The target is a SnoaL-like domain-containing protein from Streptomyces. Its binding site combines strands and loops, with nonpolar proline, leucine and valine side chains lying among several arginines. The starting design is a helical minibinder of 63 residues, which meets this surface mainly through its second and third helices. All structures and binding outcomes described here are computational estimates, and none has been measured.

Target sequence: MNTDPRRPGALTRQAVDELIDRALAALAPWNEPDALLRLLSRRGLVVHLPHRDLRGPGAVRAWAHEFVRTRELRCRPIGAPEITLTSPLHAGVLLDVGWAVTPRGGRAPEAERHARVELSLVLDGDRPVIRTCAVHPVTKPRAVEDAAPGAGEKPTTHTSL

Starting design: NEFLDILEKLMNNGSDDPEESYIKAYKAFEEMADADPDMSDDEFEERERKLLKVYKRVKRRRQ

Each round changes the template, meaning the best design so far, and is compared with it. Changes always refer to binder residues.

The first round combines Ile23→Asn with Tyr26→His, and predicted affinity is much lower. In the template, these helix 2 residues cover a largely nonpolar patch: Ile23 rests against target Ala10, Pro88 and Leu89, and Tyr26 against Leu89, His90 and Val122. The variant cannot be placed reliably on the target. More polar side chains probably cover this patch poorly, although the two effects cannot be separated.

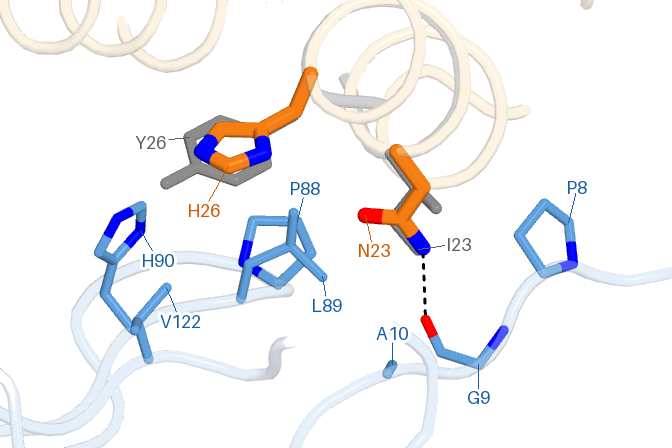
Ile23→Asn and Tyr26→His near target Ala10, Pro88, Leu89, His90 and Val122, with old side chains gray, new ones orange and target residues blue. Throughout, dashed lines are the polar contacts of just the one model drawn; some don't hold up in repeat predictions, and the text doesn't count them.

Ile23→Lys with Glu30→Asp comes out behind in the prediction, again without a dependable binding mode. Aspartate shortens the side chain at position 30 but keeps the negative charge that lay near target Asp124. Lysine brings a charge to the nonpolar contact made by Ile23, which seems the likelier cause.

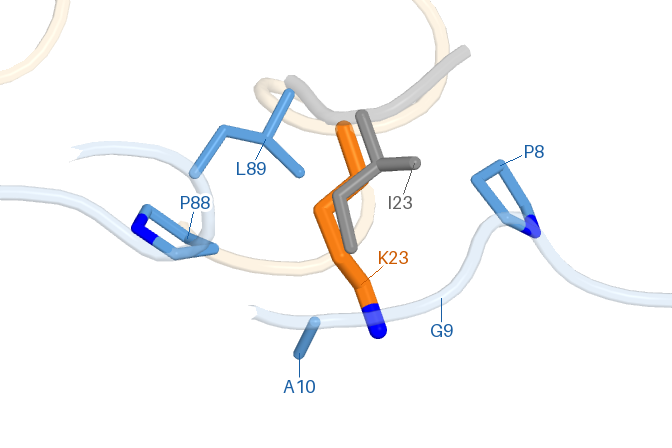
Ile23→Lys beside target Ala10, Pro88 and Leu89.

Lys59→Arg, in helix 3, leaves predicted affinity about the same. Neither basic side chain keeps a lasting contact with the target, and a hydrogen bond that appears between binder Tyr26 and target Arg131 brings no evident advantage.

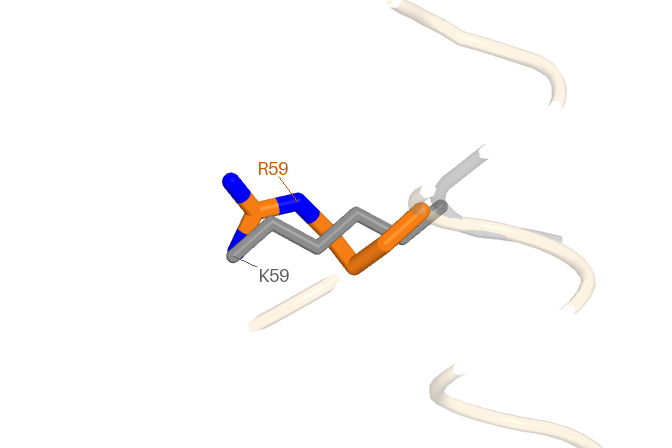
Lys59→Arg, with no target residue near enough to draw.

The next round, Ser40→Thr, is neither favored nor disfavored by the calculation. This loop position makes no stable contact with the target, with or without the extra methyl group.

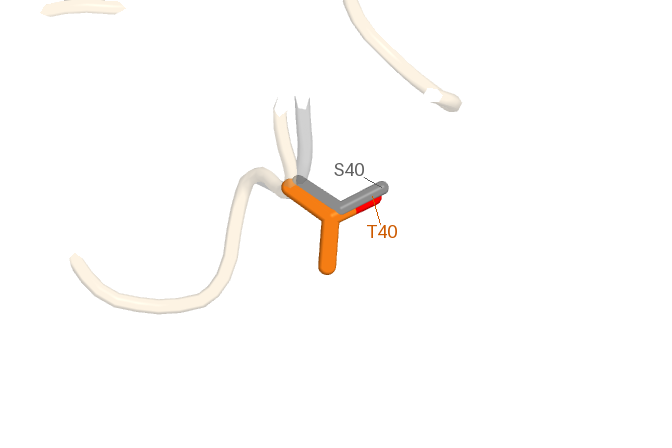
Ser40→Thr, with no target residue in drawing range.

With Glu19→His, predicted affinity is lower. Glu19, in helix 2, lies against target Arg7 and Pro88 and forms a salt bridge with the arginine. Histidine touches both residues too, but offers a hydrogen bond in place of the salt bridge. The result suggests that a negative charge suits Arg7 better than a mostly neutral ring.

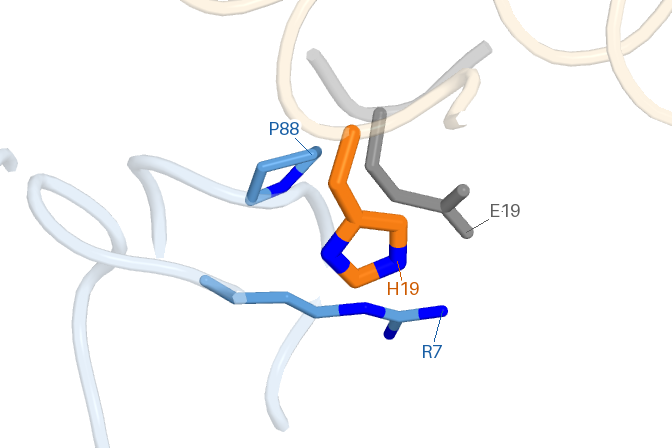
Glu19→His with target Arg7 and Pro88.

Tyr22→His and Glu48→Gln together finish level with the template in the prediction. Tyr22 spans target Ser87, Pro88 and Leu89, whereas the smaller histidine retains only Pro88. In helix 3, Glu48 hydrogen-bonds to target His90 and pairs with Arg131, while glutamine keeps just a hydrogen bond to Arg131. New contacts may compensate, as binder Ile23 reaches Arg7, and binder Tyr26 and Phe44 engage Arg131.

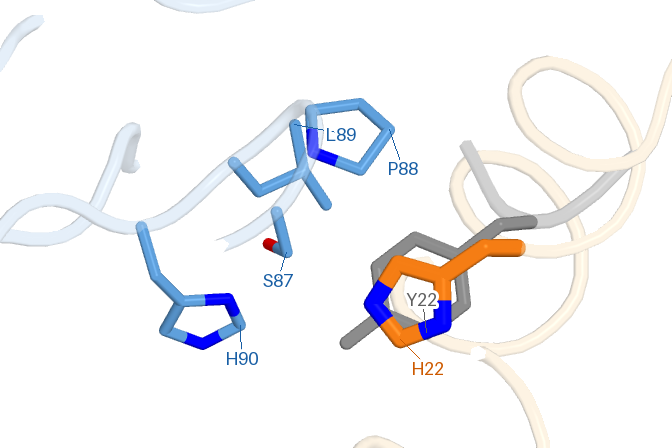
Tyr22→His alongside target Ser87, Pro88, Leu89 and His90.

Glu48→Ser alone also makes little difference to predicted affinity. The short serine only grazes target His90 and Arg131, but binder Tyr22 and Tyr26, respectively, pick up contacts with them, and binder Asp42 pairs with target Arg55. The glutamate's interactions therefore appear replaceable.

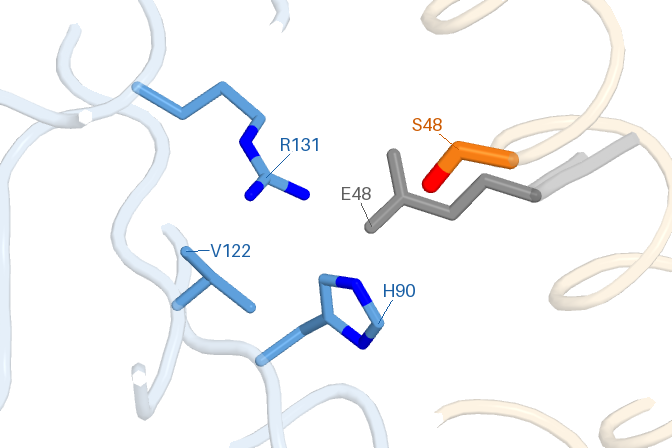
Glu48→Ser near target His90, Val122 and Arg131.

For Glu45→Pro, the calculation shows no clear preference. The glutamate, early in helix 3, just brushes target Gly44 and Val46, while proline settles against Gly44. Proline often disrupts helices, and its position near the start of this one may be why it is tolerated.

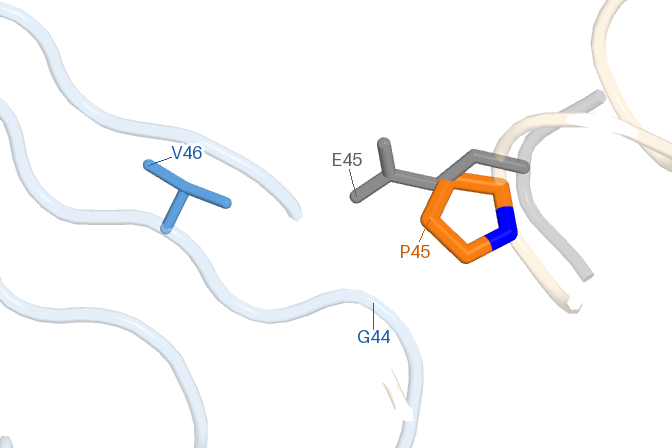
Glu45→Pro beside target Gly44 and Val46.

Met11→Ile comes out ahead in the prediction and becomes part of the template. Neither side chain at this helix 1 position stays in contact with the target, so the interface does not explain the gain. An effect on the binder's internal packing is possible.

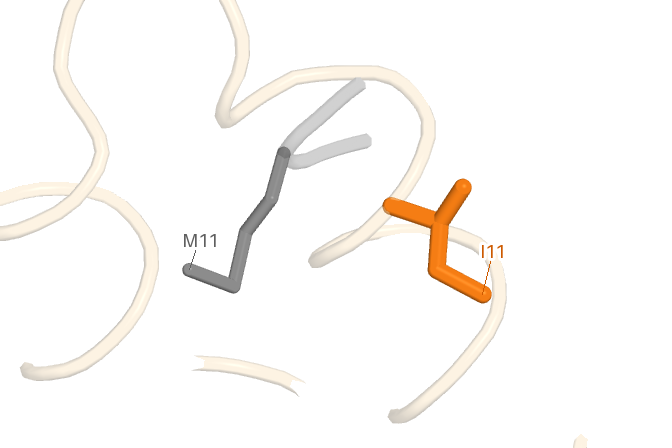
Met11→Ile, with no target residue close enough to show.

Glu19→Trp with Asp34→Ser is strongly disfavored by the calculation, and no reliable complex emerges. In this template Glu19 contacts target Arg7 and Pro88, while Asp34, in helix 2, forms salt bridges with target Arg42 and Arg43. Removing acids from both arginine-bearing loops plausibly accounts for the loss, though the bulk of tryptophan could contribute.

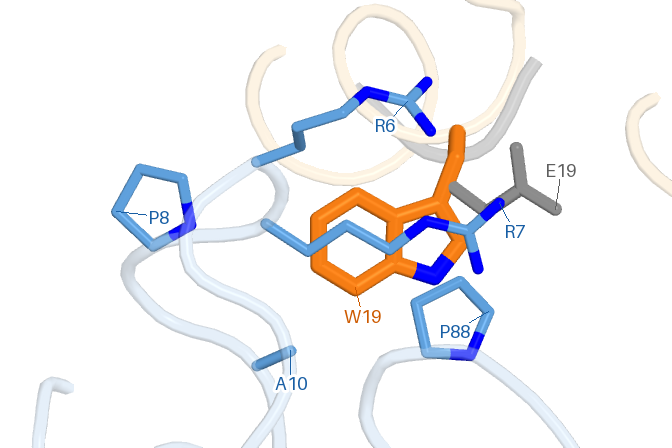
Glu19→Trp among target Arg6, Arg7, Pro8, Ala10 and Pro88.

When Tyr22→Leu is paired with Glu48→His, predicted affinity is far lower and the binder's placement becomes uncertain. The changes remove the ring lying over target Ser87, Pro88 and Leu89, along with the acid that engages His90 and Arg131. Since serine was tolerated at position 48 in an earlier template, losing that acid is unlikely to be the whole explanation. Leucine may replace the flat ring poorly, or histidine may fit badly beside His90 and Arg131.

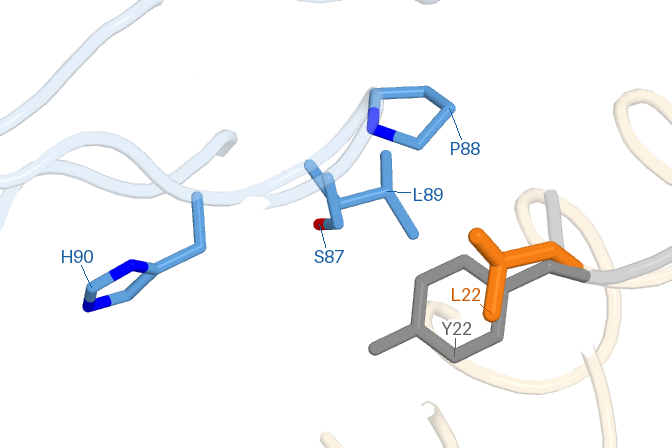
Tyr22→Leu next to target Ser87, Pro88, Leu89 and His90.

Tyr22→Trp with Asp41→Ser roughly matches the template's predicted affinity. Tryptophan covers target Ser87, Pro88 and Leu89 as tyrosine does, consistent with a preference for an aromatic ring here. Position 41, in helix 3, meets the target only lightly with either side chain. Elsewhere, gains and losses may cancel: binder Glu30 pairs with target Arg43, for example, while binder Ala33 loses its backbone hydrogen bond to that arginine.

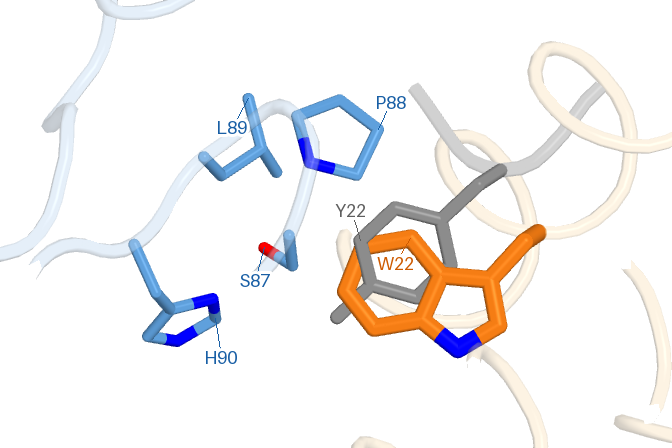
Tyr22→Trp with target Ser87, Pro88, Leu89 and His90.

The combination of Glu20→Gln and Lys56→Leu is favored by the calculation, and both changes are carried forward. Glu20, in helix 2, only skims target Arg7, whereas glutamine lies against Pro8 and hydrogen-bonds to its backbone. Its amide can donate a hydrogen bond, which a charged glutamate cannot. In helix 3, Leu56 gives up the lysine's faint contact with target Thr86, and elsewhere binder Asp17 loses its salt bridge to Arg7. The Pro8 interaction is a plausible source of the gain, but neither change is tested alone.

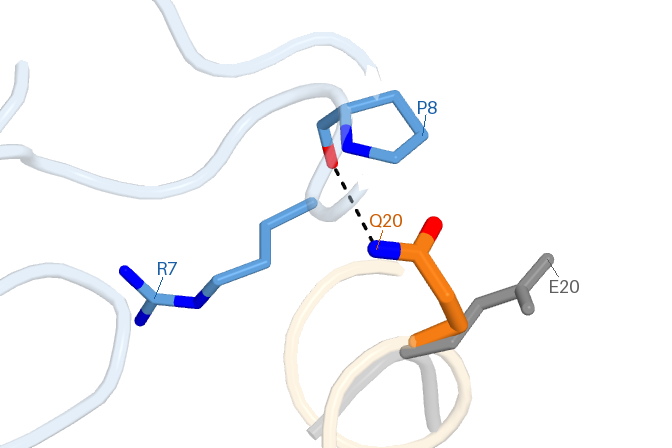
Glu20→Gln beside target Arg7 and Pro8.

Asp41→Pro with Leu52→Lys falls behind in the prediction. Position 41 remains in marginal contact with target Gly44. Leu52, in helix 3, rests against target Ser87, and lysine keeps this contact while adding a hydrogen bond to Thr86. The contacts thus do not account for the loss, which might reflect a partly buried charge or the proline's constraint on the backbone.

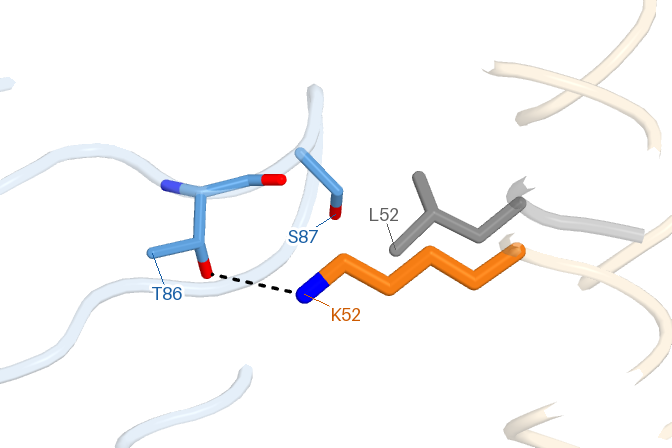
Leu52→Lys near target Thr86 and Ser87.

Predicted affinity is higher with Glu2→Ala and Leu4→Glu, and both enter the template. These helix 1 positions have no persistent target contact before or after. Any benefit is presumably indirect, perhaps through the stability of the helix.

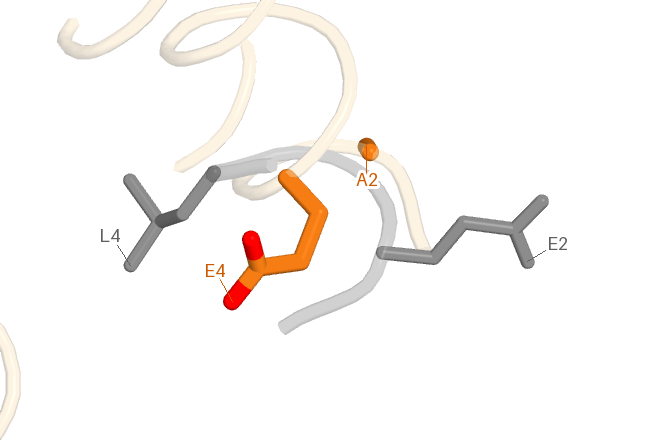
Glu2→Ala and Leu4→Glu, with the old binder overlaid on the new pose and no target residue near enough to draw.

The calculation disfavors Glu19→Thr with Glu48→Lys. Threonine still touches target Pro88 but loses Arg7 and its salt bridge. Lysine stays against target His90 without the hydrogen bond, and can no longer pair with Arg131. Binder Glu30 gains salt bridges to target Arg43 and Arg131, but binder Gln20 loses its packing against Pro8, and Ile23 against Ala10 and Pro88. The outcome fits a preference for glutamate at position 19, though a positive charge near Arg131 may share responsibility.

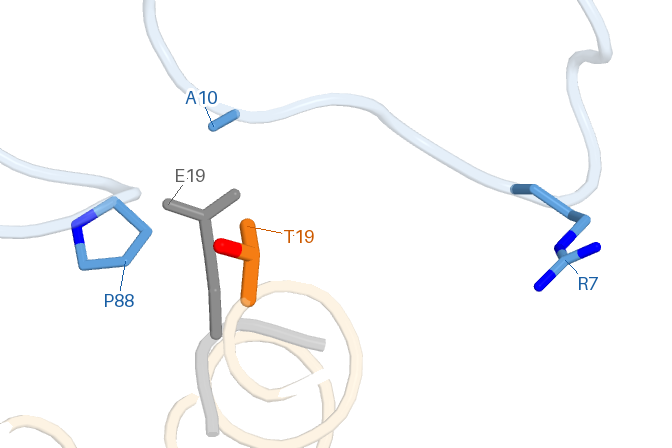
Glu19→Thr with target Arg7, Ala10 and Pro88.

Lys24→Asp gives lower predicted affinity. Neither residue at this helix 2 position holds a contact with the target, yet the nearby interface shifts. Binder Glu19 loses its salt bridge to target Arg7, and Gln20 leaves Pro8, while Asp17 and Gln20 engage Arg7 instead. Aspartate is a poor helix former, and the charge reversal may further unsettle this segment.

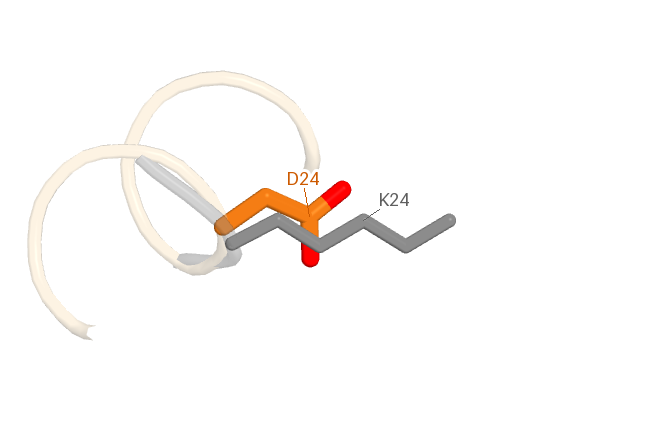
Lys24→Asp, with no target residue within drawing range.

The best design overall carries Glu2→Ala, Leu4→Glu, Met11→Ile, Glu20→Gln and Lys56→Leu. Its predicted affinity is much higher than that of the starting design, and its interface is modelled with confidence.

Final design: NAFEDILEKLINNGSDDPEQSYIKAYKAFEEMADADPDMSDDEFEERERKLLKVYLRVKRRRQ

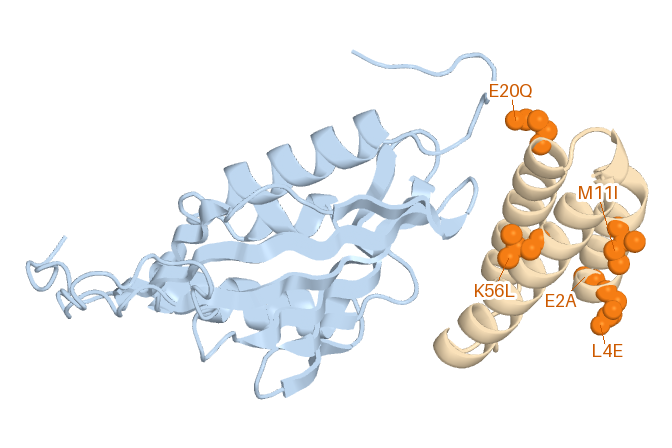
The final complex, with the target pale blue, the binder pale orange and side chains that differ from the start shown as orange spheres.

Against this target, the predictions favor a helix that covers the patch around target Pro88 and Leu89 with an aromatic ring at binder position 22, a nonpolar isoleucine at 23 and a tyrosine at 26, although these assignments rest on paired changes. Around that patch, they favor Glu19 facing target Arg7 and, more tentatively, Asp34 facing Arg42 and Arg43, with Gln20 donating a hydrogen bond to the Pro8 backbone. On helix 3, binder Phe44 and Tyr55 add contacts with target Arg43 and Pro88 but are never varied, and Glu48 can give way to serine or glutamine.

The calculations argue against polar or charged residues at position 23, loss of the acid at 19 and aspartate at 24. Leucine at 22, histidine or lysine at 48 and lysine at 52 appear only in disfavored pairs and warrant caution. Positions away from the interface also deserve attention, since changes in helix 1 raise predicted affinity without any lasting target contact of their own.